# Designing a nanobody against a putative colanic acid biosynthesis acetyltransferase

Target, a putative bacterial colanic acid biosynthesis acetyltransferase: MSSKACLGPRVNCYCIAPVVLGERVVVSQGVHLCTGSHNYNSITFSLYAKPITIESDAWICSEAFVGPGVSVGEGTVIGARAVVIRSQPRWMVCAGNPARPLKARIHPKAVDSHSGDTQI

Starting nanobody, numbered sequentially along the chain: QVQLVESGGGLVQAGGSLRLSCAASGSTSSIYARGWYRQAPGKQRDFLAVIFSDGRTSYADSVKGRFTISRDNAKNTAYLQMNSLKVEDTAVYYCAAQLIGDDYFSYWGQGTQVTVSS

The predicted pose of the binder on its target:
């Protein structure tokens, strides 16, 4: 049995470094996955890029932002409009700006789902 | 219906180790997750680690590799092993429990002070 990542409409990926999505990842509408930024401490304002990893079973809710170098842990839910600028632990519900772990995710029993798959 | 009591806090030099214990009593079979948090003066309470009823663990990045959460189900006790302690680890440490069906960690201990001196 296999499951695929599911991307909602208008997901924006600024992918100058790799974006890796695990199995059964859901990225809801309007999410920004941004691998690049500028070093504002550099006299040249230089561009840098760091990969984003969203581990299996994670769910990135609508209009959240995920910044360079962030790893979202297995099974973690990122709340709507959260600003994720640091890596988040697995099996938590995280929200806010900046996002922080708020509570343990109660994982429902695994359900094999093929609804509406879209792949990049 | 769950009470949590922390122990094991104290004064320790930087680079040292300390083990915290959290004994649970009451309706402990309903506990889904047991966690550790800390709060330094003037700061928000920060998540450190959680252990789930099925044994899975999760850690904040700031303590990954230095802190280890574990449990002893026979004693209804969770532990936080803290190694390579830094002055920045000085805080009140709280254990917490989330029951099956709850949306939050609803049960908290009174806290135990950990002070790391240079």
């Amino acid at each position: 049995m296999s499951s695929k990542a599911c991307l909602g409409p208008r997901v924006n990926c600024y992918c100058i470094a790799p974006v890796v999505l695990g199995e059964r990842v859901v990225v809801s509408q309007g999410v920004h996955l941004c691998t690049g930024s500028h070093n504002y401490n550099s006299i040249t304002f230089s561009l840098y890029a760091k990969p984003i990893t969203i581990e299996s079973d994670a769910w990135i809710c609508s209009e959240a932002f995920v910044g360079p170098g962030v790893s979202v842990g297995e099974g973690t839910v990122i709340g709507a409009r959260a600003v994720v600028i640091r890596s988040q632990p697995r099996w938590m519900v995280c929200a806010g700006n900046p996002a922080r772990p708020l509570k343990a995710r109660i994982h429902p029993k695994a359900v094999d789902s093929h609804s509406g798959d879209t792949q990049i | 219906q769950v009470q949590l009591v922390e122990s094991g806090g104290g004064l320790v030099q930087a680079g040292g180790s300390l083990r915290l214990s959290c004994a649970a009593s009451g309706s402990t079979s309903s506990i889904y997750a047991r966690g550790w948090y800390r709060q330094a003066p003037g700061k928000q309470r920060d998540f450190l680690a959680v252990i789930f009823s099925d044994g899975r663990t999760s850690y904040a990045d700031s303590v990954k590799g230095r802190f280890t959460i574990s449990r002893d189900n026979a004693k209804n006790t969770a532990y936080l092993q803290m190694n390579s302690l830094k002055v920045e680890d000085t805080a009140v440490y709280y254990c917490a429990a989330q029951l099956i069906g709850d949306d939050y960690f609803s049960y908290w201990g009174q806290g135990t002070q950990v002070t790391v001196s240079s």

All structures here, and all judgments of whether binding rises, falls or holds, are computed rather than measured.

## 1. T57Y

Where does the T57Y variant land relative to the template, the best design so far?

Prediction: On par, so the starting nanobody remains the template. CDR2 residue 57 hydrogen-bonds to target R90 through its backbone, which tyrosine does as well as threonine. A new contact between binder Y32 and target A104 brings no clear benefit.

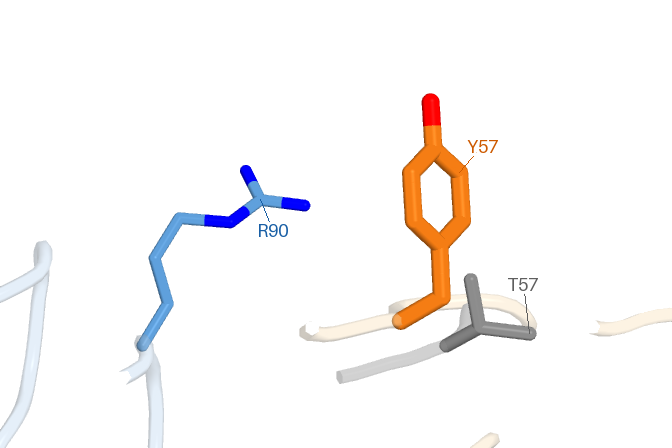
T57Y beside target R90, with the old side chain gray, the new one orange and target residues blue. Each close-up shows one of several predicted models, with close polar atoms joined by dashes; the text goes by what most predictions agree on, which may be fewer bonds.

## 2. D102W

What's the likely effect of D102W?

Prediction: Likely no real change, and the template stays. Aspartate and tryptophan alike only graze target I106 from CDR3, so the large ring finds little to bury. Binder F105 loses its contact with target K103 at no evident cost.

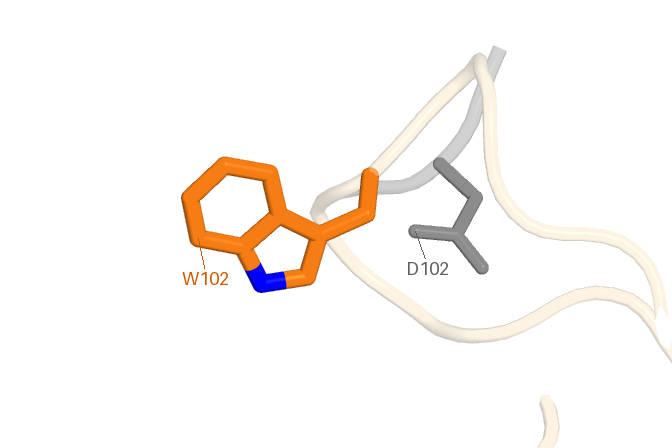
D102W, with the old binder laid onto the new pose and no target residue near enough to draw.

## 3. S58M

Only variants with better predicted binding are kept. Does S58M qualify?

Prediction: It doesn't; binding goes down. In CDR2, S58 rests against target R90 and hydrogen-bonds to its backbone. With methionine, the complex cannot be modelled reliably. A longer side chain with no hydroxyl probably suits this close polar contact poorly.

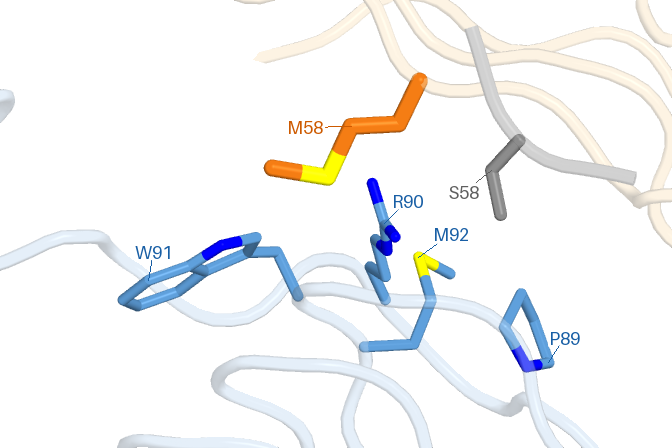
S58M among target P89, R90, W91 and M92.

## 4. L99H

Where does L99H land relative to the template?

Prediction: On par, so it is not kept. CDR3 residue L99 only brushes target I106, and histidine makes no lasting contact. There was apparently little here to lose.

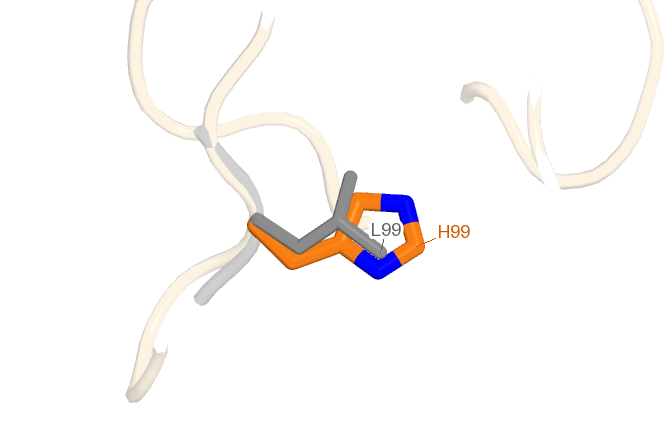
L99H, with the old binder laid onto the new pose and no target residue within drawing range.

## 5. R56S/Q98R

What's the likely effect of R56S/Q98R?

Prediction: Likely a loss in binding, and the pair is dropped. In the template, R56 of CDR2 lies against target W91, while Q98 of CDR3 touches target A104 and hydrogen-bonds to its backbone. The variant has no dependable pose. Serine may be too short to cover the ring, or arginine unwelcome near target K103 and R105; the two effects cannot be separated.

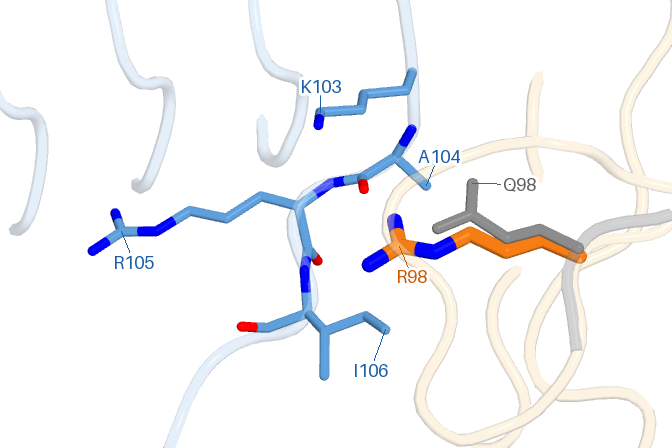
Q98R near target K103, A104, R105 and I106, with the variant laid onto the earlier pose.

## 6. R56K

Does R56K qualify as an improvement?

Prediction: It doesn't; binding goes down, and the template stays. Lysine keeps the positive charge, yet the binder's placement becomes uncertain. In this template, arginine's flat guanidinium group may be the better partner for target W91.

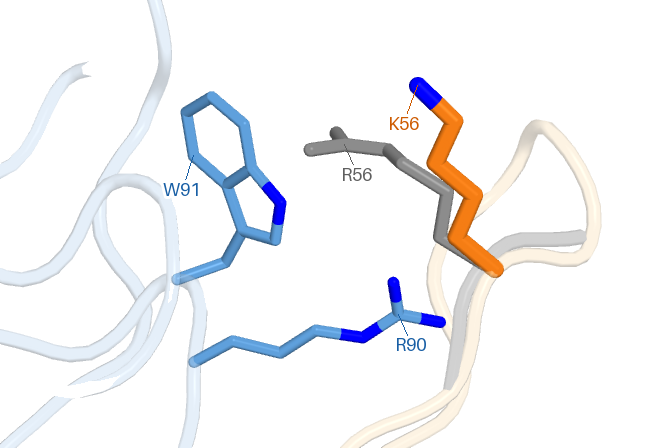
R56K near target R90 and W91, with the variant laid onto the earlier pose.

## 7. Y32P

Where does Y32P land relative to the template?

Prediction: Far above it, and this becomes the template. In CDR1, Y32 touches target I106 and hydrogen-bonds to the backbone of target R105. Proline keeps only the I106 contact, and the binder repositions. The backbone of framework R45 now bonds to target R100, and binder F52 reaches I106. A compact, rigid residue may let the whole surface settle better, outweighing the lost bond.

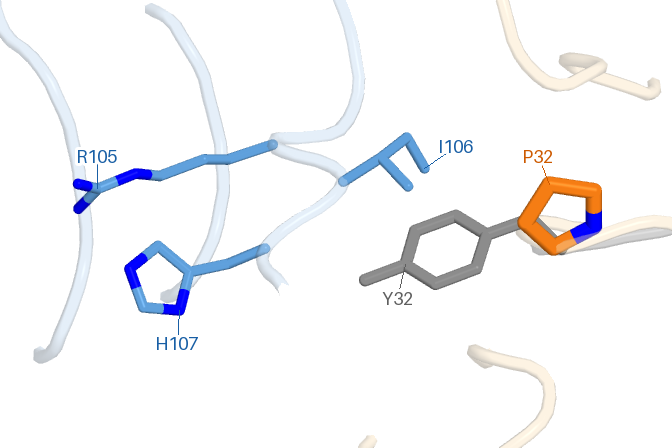
Y32P beside target R105, I106 and H107.

## 8. F52V/S58H

What's the likely effect of F52V/S58H?

Prediction: Likely a large loss in binding, so neither is kept. Binder F52 covers target W91, A104 and I106, and binder S58 bonds to the target's R90 backbone. No trustworthy pose emerges once both change. Valine offers less hydrophobic surface and histidine may crowd the R90 loop, but either could be responsible.

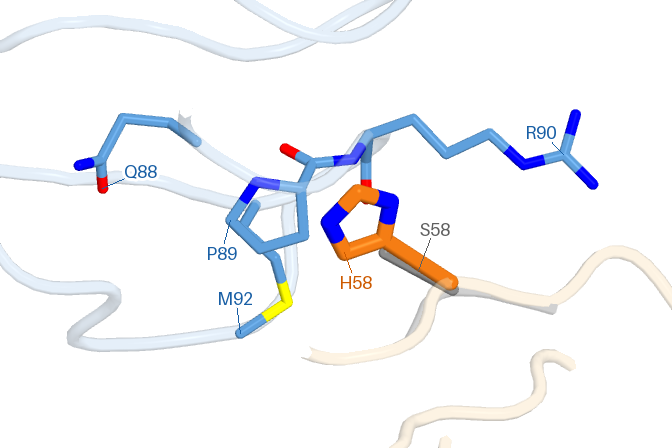
S58H near target Q88, P89, R90 and M92, with the variant laid onto the earlier pose.

## 9. Y104F

Does Y104F earn a place in the template?

Prediction: It doesn't; binding is flat. Y104 in CDR3 leans on target K103, whereas phenylalanine, lacking the hydroxyl, holds no steady contact. Binder V50 meanwhile meets target M92. The tyrosine contact seems dispensable.

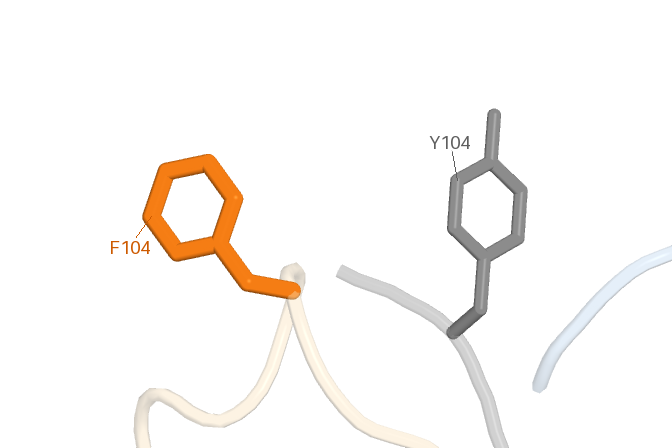
Y104F, with the old binder laid onto the new pose and no target residue close enough to show.

## 10. R56N/Y59D

Where does R56N/Y59D land relative to the template?

Prediction: Far below it, and the template stays. Of these CDR2 residues, R56 contacts target W91 and Y59 skims target P89. The variant cannot be placed with confidence. Asparagine may lack the reach to cover W91, though replacing an aromatic ring with a charge at 59 could also hurt.

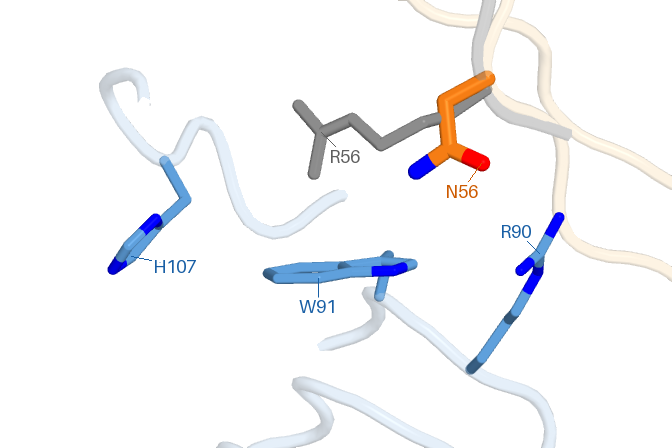
R56N near target R90, W91 and H107, with the variant laid onto the earlier pose.

## 11. T57I/I100N

What's the likely effect of T57I/I100N?

Prediction: Likely a gain in binding, and both mutations enter the template. Residue 57 keeps its backbone bond to target R90, and CDR3 residue 100 has no stable target contact before or after.

The differences lie elsewhere. Binder A33 meets target I106, and binder R56 bonds to the backbone of target R105 and I106. Binder R45 loses its bond to target R100, and binder Y104 pulls away from target K103. The benefit looks indirect, and this variant cannot assign it to either mutation.

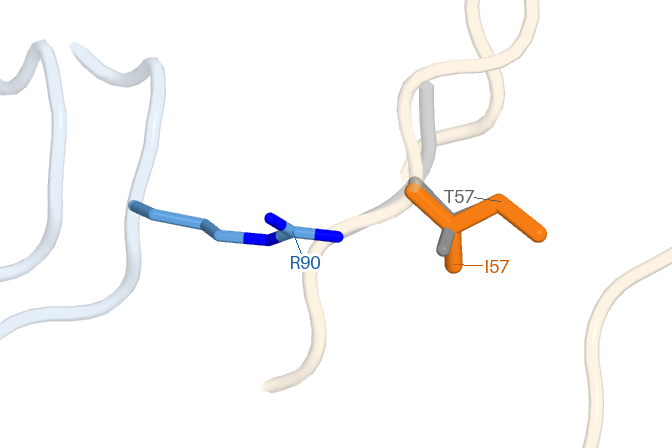
T57I beside target R90.

## 12. Y104R

Does Y104R qualify as an improvement?

Prediction: It qualifies; binding goes up, and R104 joins the template. Binder Y104 by now only grazes target K103, and arginine has no persistent partner on the target. The contacts do not explain this gain.

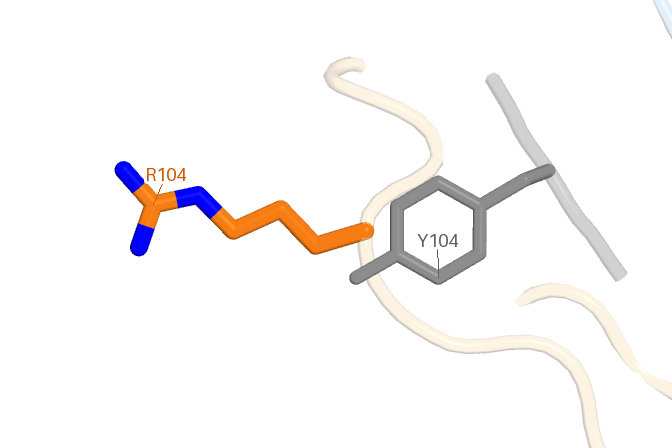
Y104R, with the old binder laid onto the new pose and no target residue near enough to draw.

## 13. S58D

Where does S58D land relative to the template?

Prediction: Below it, so serine stays. Aspartate keeps serine's contact and backbone bond with target R90, adds a salt bridge to it and touches target P89. Binder V50 also meets target M92, but binder R56 loses its bond to the target's R105 backbone. Stripping water from a carboxylate may cost more than the salt bridge returns.

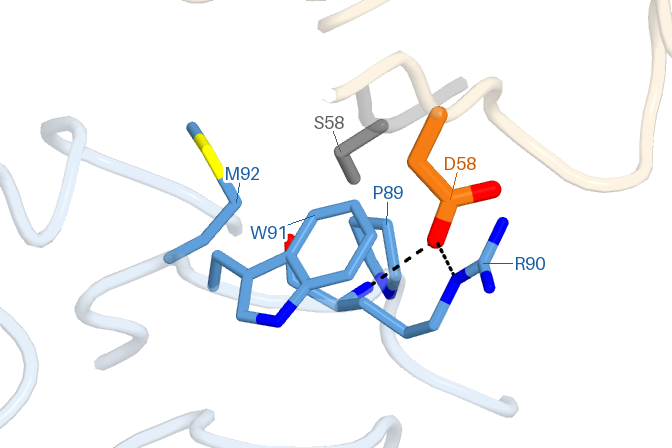
S58D among target P89, R90, W91 and M92.

## 14. R56K

What's the likely effect of R56K on the current template?

Prediction: Likely a gain in binding, and K56 is carried forward. Here binder R56 touches target W91 and P108 and bonds to the backbone of target R105 and I106. Lysine retains only W91, and the binder shifts.

The same mutation was unfavorable in variant 6, before Y32P, T57I/I100N and Y104R. Its effect therefore depends on the surrounding design. The new seating may account for the gain, since lysine's own contacts do not.

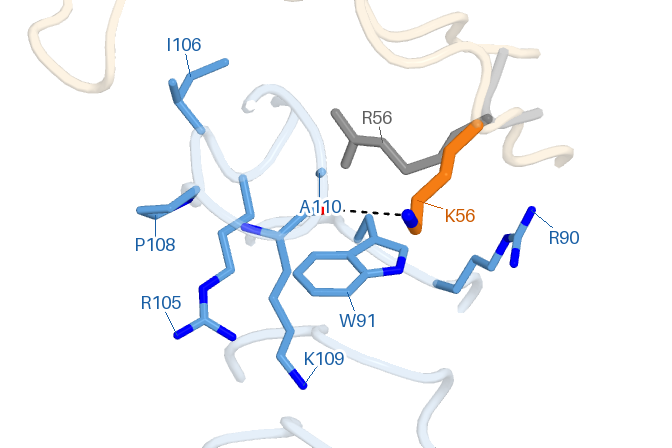
R56K near target W91, R105, I106 and P108.

## 15. P32E

Does P32E earn a place in the template?

Prediction: It doesn't; binding drops sharply. Binder P32 lightly touches target I106 and V111, while glutamate skims I106 and K109 without forming a salt bridge. The pose moves, breaking binder D46's salt bridge with target R100 and binder Q98's packing against target A104. The backbone bond to target K103 passes from binder G101 to D103. Proline's value probably lies in how it seats the binder.

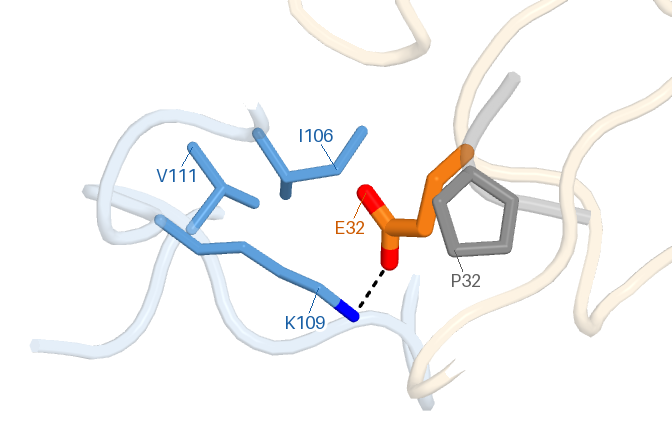
P32E near target I106, K109 and V111.

## 16. S58G

Where does S58G land relative to the template?

Prediction: Far below it, and it is set aside. Glycine removes the side chain that sits against target R90, and no reliable pose remains. Since methionine and aspartate also fall short, the site seems to need a small, neutral hydrogen-bonding group. Glycine may also loosen CDR2.

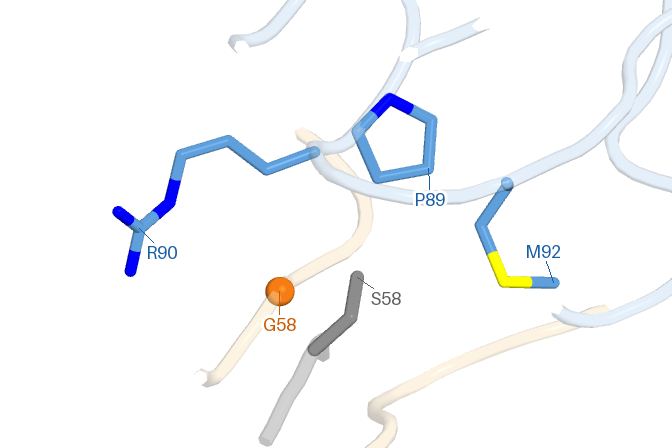
S58G near target P89, R90 and M92.

## 17. S53D

What's the likely effect of S53D?

Prediction: Likely no real change, and the template stays. S53 in CDR2 just reaches V111 in the target's helix, and aspartate has no regular contact. The added charge probably faces solvent.

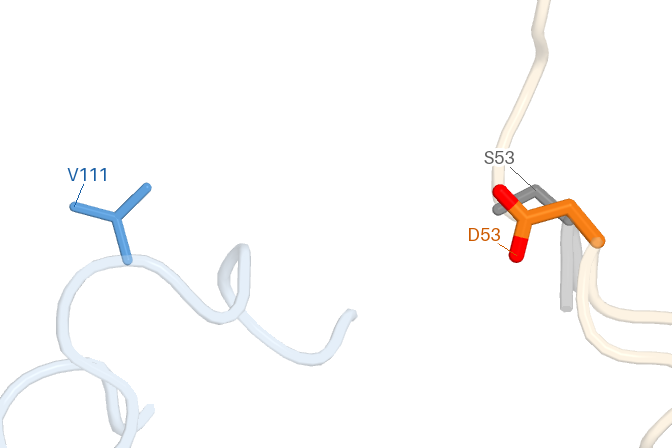
S53D near target V111.

## 18. I57T

Does I57T, a return to the starting residue, qualify as an improvement?

Prediction: It doesn't; binding is flat, so I57 stays. The backbone bond to target R90 persists, as it did with tyrosine. This hints that I100N mattered more in variant 11, although the template has changed since then.

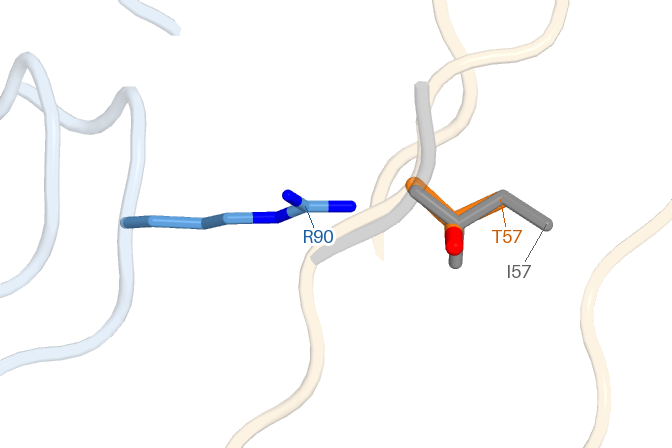
I57T beside target R90.

## 19. F52I/Y59F

Where does F52I/Y59F land relative to the template?

Prediction: Far below it, and neither is kept. Binder F52 spans target W91 and A104, but isoleucine reaches only A104. Binder residue 59 brushes target P89 with or without its hydroxyl. The pose shifts, and new contacts from binder D102, D103 and F105 to target K103 do not compensate. Lost aromatic packing against W91 is the likelier cause, though F52I is not tested alone.

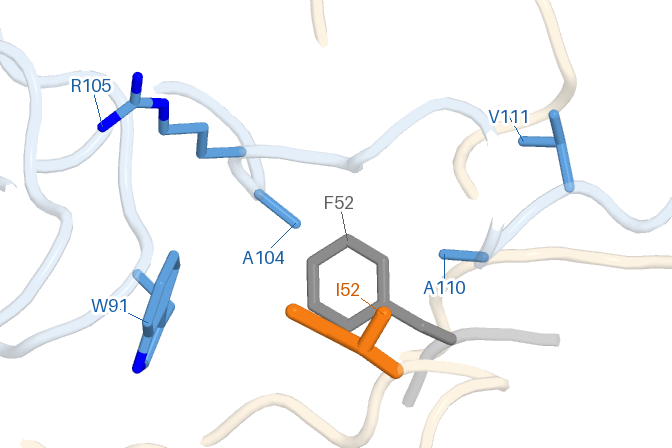
F52I near target W91, A104, R105, A110 and V111.

## The final design

The best design is variant 14, which carries Y32P/R56K/T57I/I100N/Y104R. It is predicted to bind far better than the start, with a confidently modelled interface.

Final sequence: QVQLVESGGGLVQAGGSLRLSCAASGSTSSIPARGWYRQAPGKQRDFLAVIFSDGKISYADSVKGRFTISRDNAKNTAYLQMNSLKVEDTAVYYCAAQLNGDDRFSYWGQGTQVTVSS

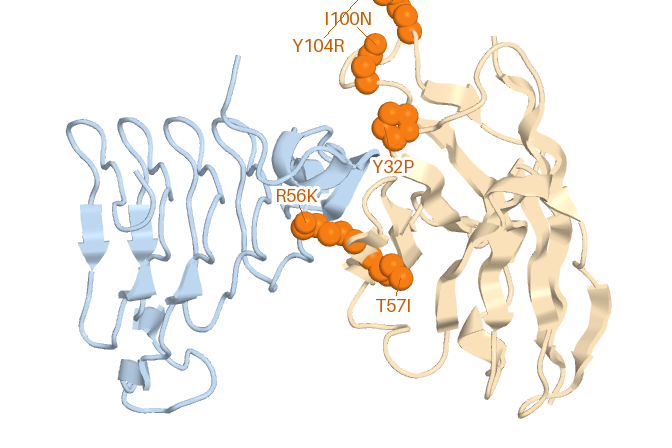
The final complex, with the target pale blue, the binder pale orange and the side chains that differ from the start as orange spheres.

## What this target wants from a binder

Along the target's P89–M92 stretch, the predictions favor hydrophobic cover and backbone hydrogen bonds. Binder F47 lies against target P89, M92 and P101, and an aromatic F52 bridges target W91 and A104. Binder position 56 appears to need a long, basic side chain against W91, with the choice of lysine or arginine depending on context. At target R90, serine is favored at binder position 58, while position 57 bonds through its backbone and tolerates varied side chains.

Along the target's R100–A104 strand, the modelled partners are polar or acidic. Framework Q44, R45 and D46 engage target R100, with D46 forming a salt bridge. In CDR3, D103 pairs with target K103, the G101 backbone bonds to that same lysine, and Q98 bonds to the target's A104 backbone while touching I106. Most of these contacts are not tested individually.

The predictions also favor proline at binder position 32 and arginine at 104, despite little direct contact. They argue against glutamate at 32 and any of the tested replacements for S58. Shrinking F52 or shortening residue 56 also looks risky, though that evidence comes from paired mutations. The changes tried at peripheral positions 53, 99 and 102 offer nothing, and an extra salt bridge alone does not guarantee better predicted binding.